Fitting an antibody Fv to the helix and loop surface of Prp

A surface made of small hydrophobic side chains, scattered polar groups and exposed backbone poses an awkward chemical problem. A binder has to cover the greasy parts while replacing the hydrogen bonds to water that the polar parts give up. The target here is such a surface on Prp, a ribosomal processing cysteine protease from Paenibacillus, and the binder is an antibody Fv. All the structures and outcomes below come from computation, and none has been checked at the bench.

Target sequence: MITVTFVRSAANRRIVSFAVSGHADYAKRGRDIVCAGVSAVTVGTVNAIEAVAGVALPASMRDGWVQSDIPTQADPSVDERVQLLLEGMAVMIDTIQQSYGKYVAIQEQLVE

Starting Fv: VH: EVQLVESGGGLVQPKGSLKLSCAASGFKFDKEMMNWVRQAPGKGLEWVARILNELGNYATYYADSVKDRFTISRDDSQSMLYLQMNNLKTEDTAMYYCVRFLRTFLSFDDSRRSSYWGQGTLVTVSA VL: DIQMTQSTSSLSASLGDRVTISCRASQDISMLVNWYQQKPDGTVKVLIYYADNRYSGVPSRFSGSGSGTDYSLTISNLEQEDIATYFCQQYYQLRHTFGGGTKLEIK

The two are predicted to dock like this:
Amino acid sequence: MITVTFVRSAANRRIVSFAVSGHADYAKRGRDIVCAGVSAVTVGTVNAIEAVAGVALPASMRDGWVQSDIPTQADPSVDERVQLLLEGMAVMIDTIQQSYGKYVAIQEQLVE
Amino acid sequence: EVQLVESGGGLVQPKGSLKLSCAASGFKFDKEMMNWVRQAPGKGLEWVARILNELGNYATYYADSVKDRFTISRDDSQSMLYLQMNNLKTEDTAMYYCVRFLRTFLSFDDSRRSSYWGQGTLVTVSA
Amino acid sequence: DIQMTQSTSSLSASLGDRVTISCRASQDISMLVNWYQQKPDGTVKVLIYYADNRYSGVPSRFSGSGSGTDYSLTISNLEQEDIATYFCQQYYQLRHTFGGGTKLEIK
């Protein structure tokens, strides 16, 4: 099972980090469309944030799995664009989970 | 081979204007965010401005020291970066570098992890 | 803006020495730090990215370390070509800032 975790601020629900875990070492071609889908969404979102909003995330990638903290931007409009892209990622992961719920778990954690 | 070649520097009086150019080659210029960085004589490096590519809707960002006086722009068809400098001050005296900063882009293509700096063009603002 | 402070502006060392250049950020920057070398002729190149990753082609005698607010560049087995000014840079925020630089000289 793939687990996608979003950590949010309890105060304003801003996404402060995310991580993907599960079978991170699995790479057999053409076998697991759920892994491919989650990987494409998460990698693509990190790259979109850099390309579209100009913000580099402290992202790390191991065997196609991604995790990152989300730096707060001094310019609120830039921070809002980053958050919009991350909320888009959350919706895309939810969409995959609705069709493949036996293979994807979505977790939310709140922090102060 | 990546090259960034600045031009258009020179001597200008305070409150004057100057336009810098940077000719880029050896990479997909239209895919990159581009920057100007300056270095006053005997001083450290200061980021001046950034422009995103088409995917970022060509959004621009400026250091507070130059905001409302400088305008960064680009011509993707000619692979050119520009810096229009208006209302120049003596503290704007510096070597101006055209820069592609290293991206953290998750990719197996190391060419996107490259940081490239031009040789710089000198701007002197003196009465 | 995030201030980057290199407390040592000039450093003198001998060939073969090990030197450490420090950089402090005004807030936690999550290792989003690059290190640059500026040669005396003015050319600038990246040495270290993401606090501790050597850029391709950079000699193994260069290494980066740190976390939170405190970062450093270490040069072991110092060589003549290492005469340069070294800058740290944060990219935690879109508005990048640089340290003031540390000039390295060989005595």

Binder residues are marked HC for the heavy chain or LC for the light chain, and numbering runs sequentially along each chain rather than by an antibody scheme. At the outset, CDR-H3 lies against the target helix bearing Val46, Asn47 and Glu50. The light chain meets two target loops, around Pro58 and Gln73, and both chains touch target Gly54. Each design is built on, and compared with, the best one so far, which I call the baseline.

The first design, LC Y92M in CDR-L3, ranks better. Methionine does what tyrosine did, resting against target Pro71 and hydrogen bonding through its backbone to Gln73. The differences lie elsewhere: LC Gln93 gains a bond to the backbone of target Ala74, and HC Met33 reaches target Glu50. A flexible side chain may let the loop settle more comfortably than a rigid ring does. LC Met92 joins the baseline.

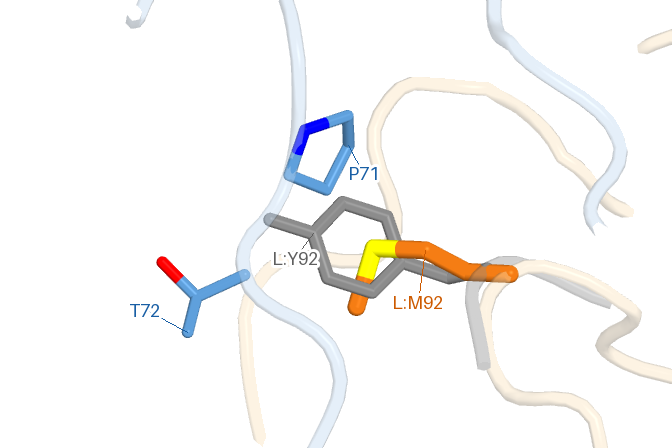
LC Y92M beside target Pro71 and Thr72, with the old side chain in gray, the new one in orange and the target's residues in blue. Dashes in these pictures mark polar contacts in a single prediction; the description keeps to bonds found in a majority of the models.

With HC T104N in CDR-H3, the ranking stays about level. Threonine bonds to target Glu50 through both backbone and side chain, and also touches Ala56. Asparagine keeps only the backbone bond, which suggests that the side-chain contacts matter little. The baseline keeps threonine.

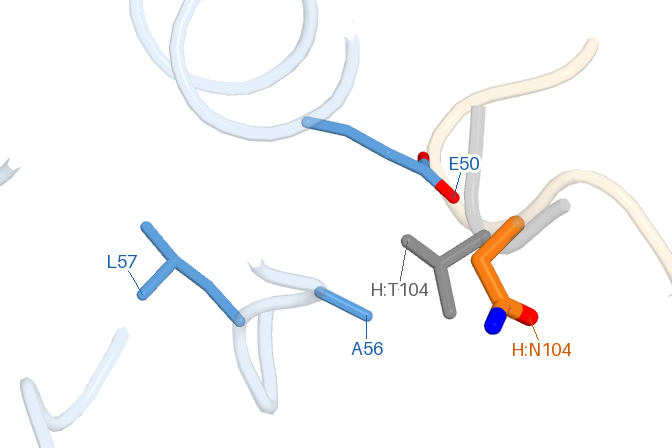
HC T104N with target Glu50, Ala56 and Leu57.

Next door, HC F105T is predicted to be harmless. The much smaller threonine still lies against target Asn47 and keeps the backbone bond to Glu50, whose surface it now touches too, while HC Leu106 picks up target Met61. An aromatic ring seems unnecessary here, but with no gain the swap is not kept.

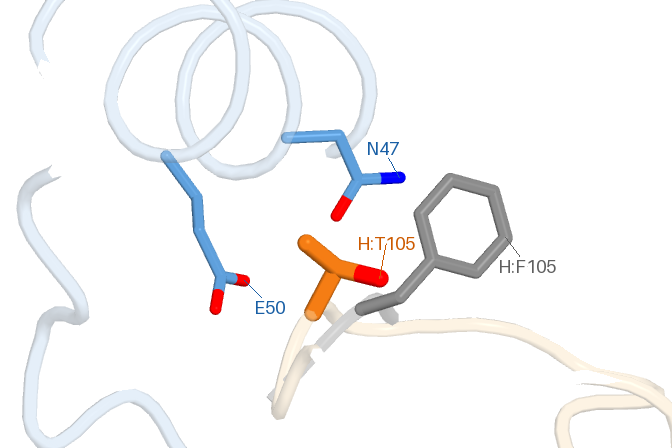
HC F105T with target Asn47 and Glu50.

LC L94R in CDR-L3 makes the Fv far less likely to bind, by the model. Leucine sits against target Gly54 and Val78, whereas with arginine the model cannot place the Fv reliably, so there are no new contacts to read. A long, charged side chain plausibly fits poorly between these uncharged residues. The swap is dropped.

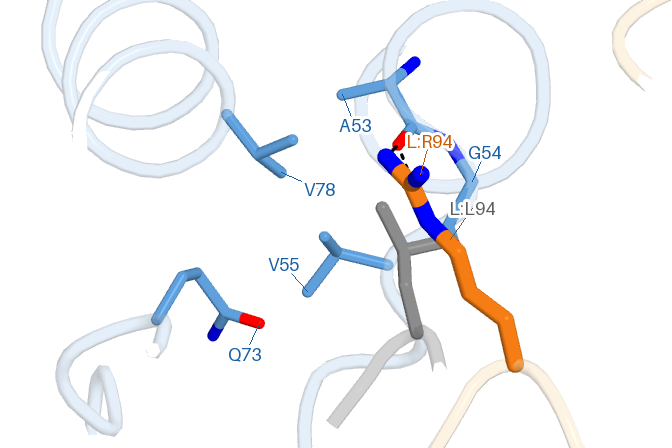
LC L94R with target Ala53, Gly54, Val55, Gln73 and Val78.

LC Y91D, in the same loop, ranks far worse. The tyrosine covers target Ala56, and the aspartate version yields no dependable arrangement of the complex. My inference is that a short carboxylate is a poor replacement for a ring over a methyl group, though the ring may also support the antibody's own loops. LC Tyr91 stays.

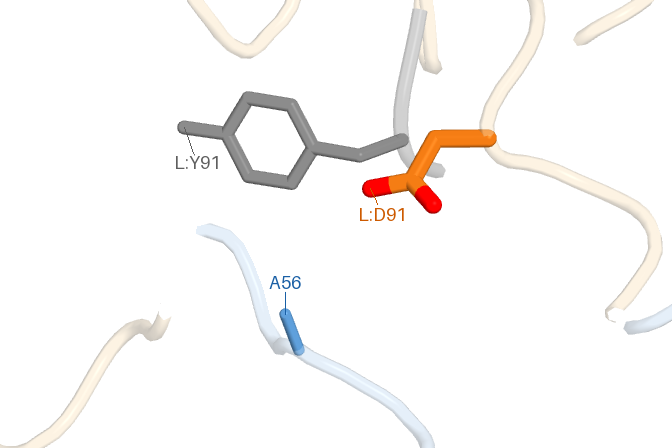
LC Y91D with target Ala56.

After LC Q93N, the modelled interaction gets much weaker. Glutamine bonds to the backbone of target Thr72 and Ala74 and lies along Gln73, while asparagine merely grazes Gln73. LC Met92 also loses its bond to Gln73, HC Arg50 its bond to Gly54, and LC Leu32 its contact with Leu57, although HC Leu55 gains target Val52. The same amide on an arm one carbon shorter apparently cannot reach its partners. Glutamine is retained.

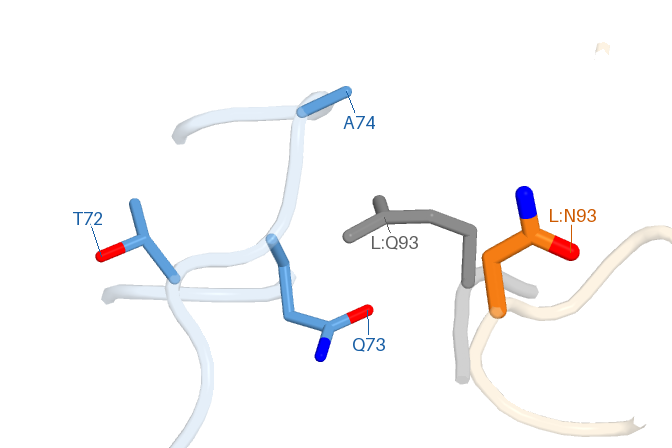
LC Q93N with target Thr72, Gln73 and Ala74.

LC L94F is predicted to be harmful, though less so than arginine. Phenylalanine keeps leucine's contacts with target Gly54 and Val78 and adds a backbone bond to Gln73. However, HC Met33 comes away from target Glu50, HC Leu52 from Gly54, and LC Tyr50 loses its bond to the Pro58 backbone. The bulky ring may be nudging the Fv out of position, and it is not carried forward.

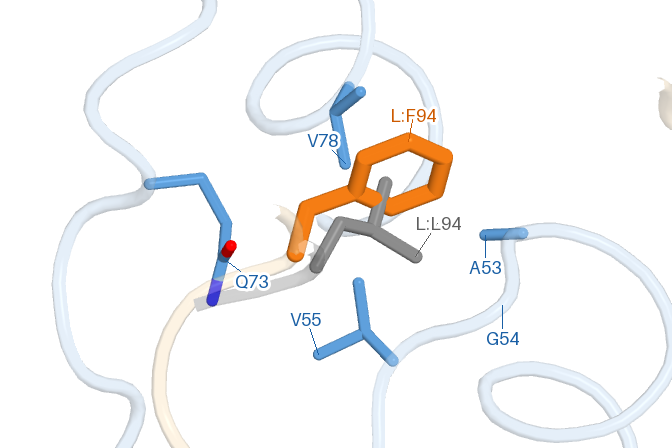
LC L94F with target Ala53, Gly54, Val55, Gln73 and Val78.

With LC L94Q, the modelled interaction gets stronger. Glutamine trades leucine's nonpolar contacts for a hydrogen bond to the backbone of target Gly54. CDR-H2 shifts as well: HC Asn53 bonds to the backbone of target Ala51, and HC Leu55 touches Val52 and bonds through its backbone to Arg81. HC Met33 loses target Glu50, HC Leu52 loses Gly54, and LC Leu32 loses Leu57. Set beside arginine and phenylalanine, this suggests a site suited to a slim, neutral side chain that can satisfy exposed backbone. LC Gln94 enters the baseline.

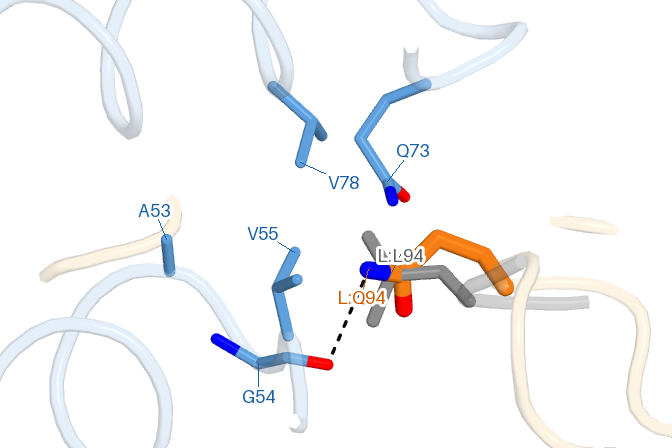
LC L94Q with target Ala53, Gly54, Val55, Gln73 and Val78.

The CDR-H3 pair HC S107R and F108Y ranks better. Serine had no lasting contact, but arginine stretches along target Val43 and bonds to Ser39 and the backbone of Gly64. Tyrosine gives up phenylalanine's contact with Val43 and only brushes Asn47, and HC Phe105 loses its backbone bond to Glu50. Arginine's long stem and polar tip look well matched to this patch, but this design alone cannot divide the credit. Both swaps are kept.

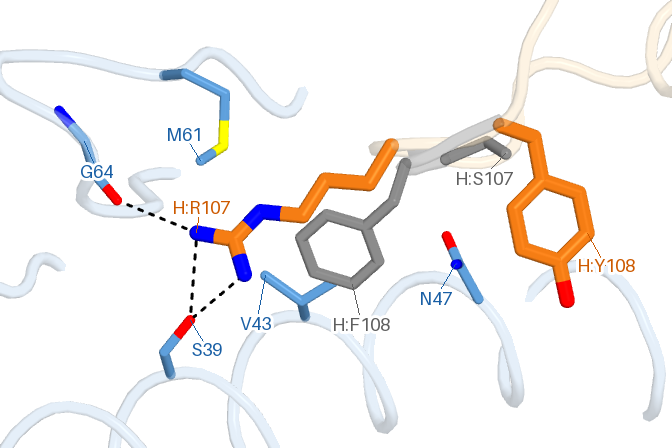
HC S107R and F108Y with target Ser39, Val43, Asn47, Met61 and Gly64.

Combining HC M33F in CDR-H1 with HC L52F in CDR-H2 leaves the ranking essentially unchanged. HC Phe33 adds target Ala51 to methionine's contact with Gly54, and HC Phe52 settles on target Val78, which leucine hardly reached. In exchange, HC Arg50 and Asn53 lose their bonds to the target backbone, and HC Leu55 leaves Val52. Gains and losses appear to cancel, so neither swap is adopted.

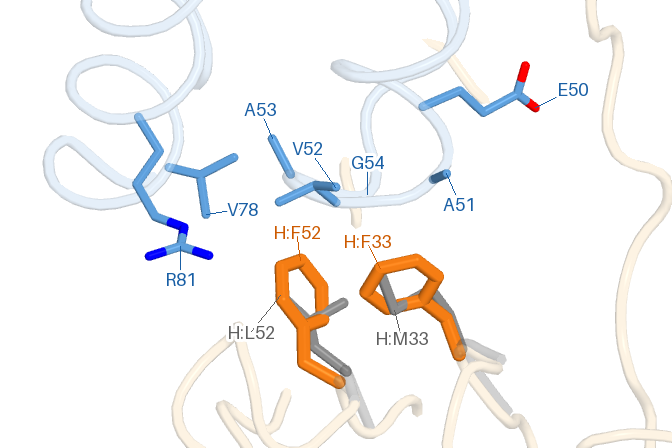
HC M33F and L52F with target Ala51, Gly54, Val78 and their neighbours.

HC T104Q makes the Fv about as likely to bind as the baseline, by the model. Glutamine loses threonine's side-chain bond to target Glu50 but keeps the backbone one, touches Ala56 and bonds to the Leu57 backbone. HC Phe105 regains its bond to Glu50. As with asparagine, the shared backbone bond seems to count for more than the side chain, and threonine stays.

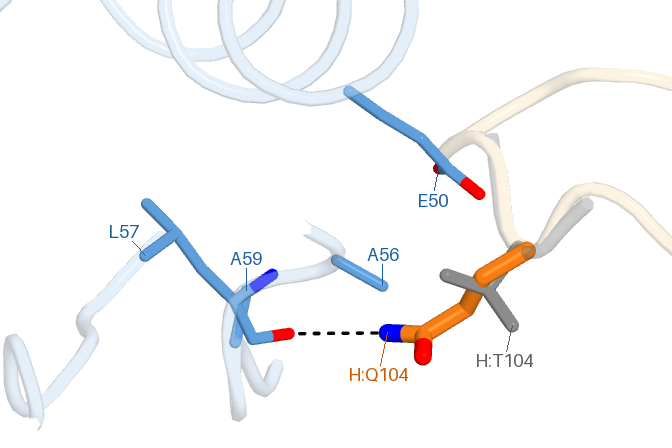
HC T104Q with target Glu50, Ala56, Leu57 and Ala59.

On its own, HC M33F ranks about the same. The ring again covers target Ala51 as well as Gly54, and again HC Arg50 and Asn53 lose their backbone partners, so those losses do not require the swap at HC 52. The baseline keeps methionine.

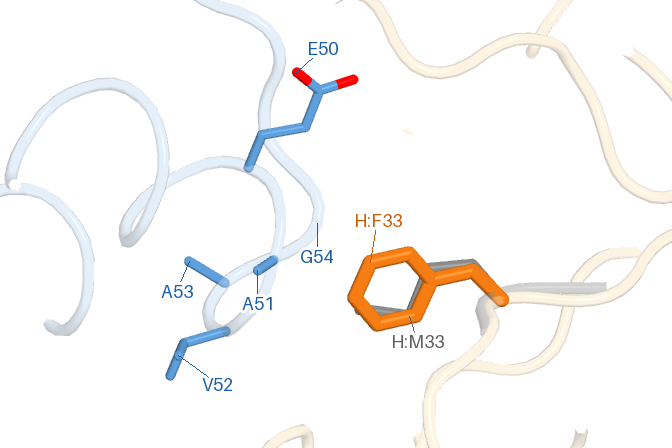
HC M33F with target Glu50, Ala51, Val52, Ala53 and Gly54.

Together, HC M33F and R107T are predicted to be harmful. HC Phe33 makes the same contacts as before, and HC Arg50 again loses target Gly54. Threonine only skims target Val43 and forms neither of arginine's bonds to Ser39 and Gly64. Since M33F alone is neutral, the drop points to removing the arginine, which supports its role in the earlier gain. Both swaps are discarded.

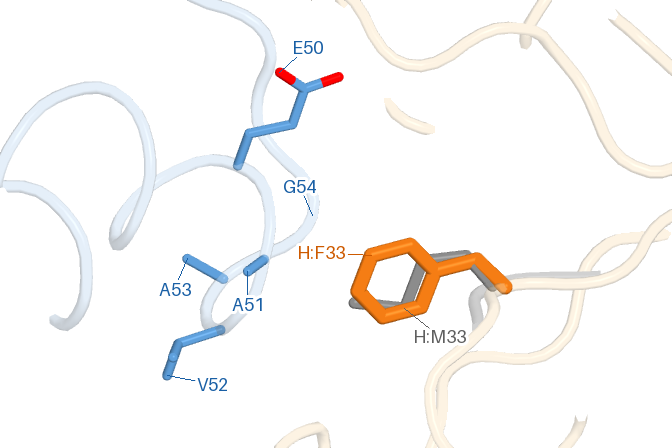
HC M33F with target Glu50, Ala51, Val52, Ala53 and Gly54.

HC F105L makes no real difference to the ranking. Leucine keeps phenylalanine's contacts with target Asn47 and Glu50 but not Ala51. HC Thr104 loses its side-chain bond to Glu50, and HC Leu106 loses target Val66. Like threonine, leucine suggests that this position tolerates smaller residues, and the baseline is unchanged.

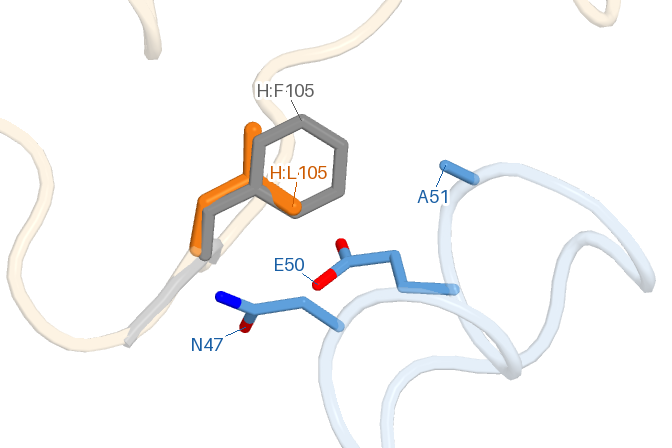
HC F105L with target Asn47, Glu50 and Ala51.

The best design overall carries LC Y92M and L94Q with HC S107R and F108Y. It ranks far better than the starting Fv, and its interface is predicted with confidence.

Final Fv: VH: EVQLVESGGGLVQPKGSLKLSCAASGFKFDKEMMNWVRQAPGKGLEWVARILNELGNYATYYADSVKDRFTISRDDSQSMLYLQMNNLKTEDTAMYYCVRFLRTFLRYDDSRRSSYWGQGTLVTVSA VL: DIQMTQSTSSLSASLGDRVTISCRASQDISMLVNWYQQKPDGTVKVLIYYADNRYSGVPSRFSGSGSGTDYSLTISNLEQEDIATYFCQQYMQQRHTFGGGTKLEIK

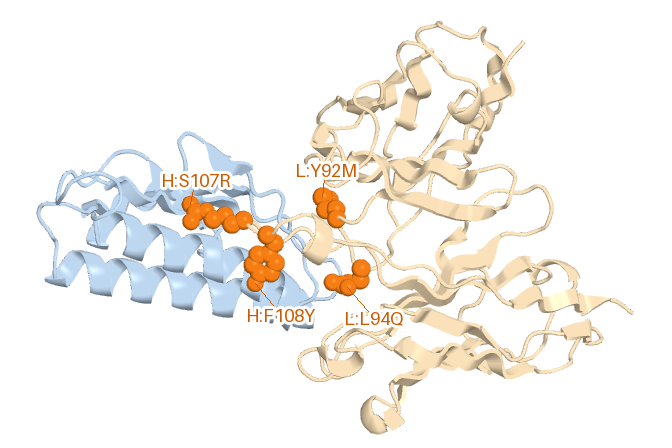
The whole final complex, with the target in pale blue, the binder in pale orange and the side chains that differ from the start as orange spheres.

The predictions favor a binder that reaches this target's exposed backbone with polar side chains of sufficient length: LC Gln93 for Thr72 and Ala74, LC Gln94 for Gly54, and HC Arg107 for Gly64 and nearby Ser39. They also favor keeping LC Tyr91 over target Ala56 and a flexible LC Met92 against Pro71. HC Leu106 fills a hydrophobic patch around target Val43, Val46, Met61 and Val66, and LC Tyr50 covers Pro58 and Ala59, although neither is varied here. HC 104 and 105 accept several side chains, and added aromatic bulk at HC 33 and 52 brings no net gain. The changes to avoid, by the model, are aspartate at LC 91, arginine or a bulky ring at LC 94, and shorter side chains at LC 93 or HC 107.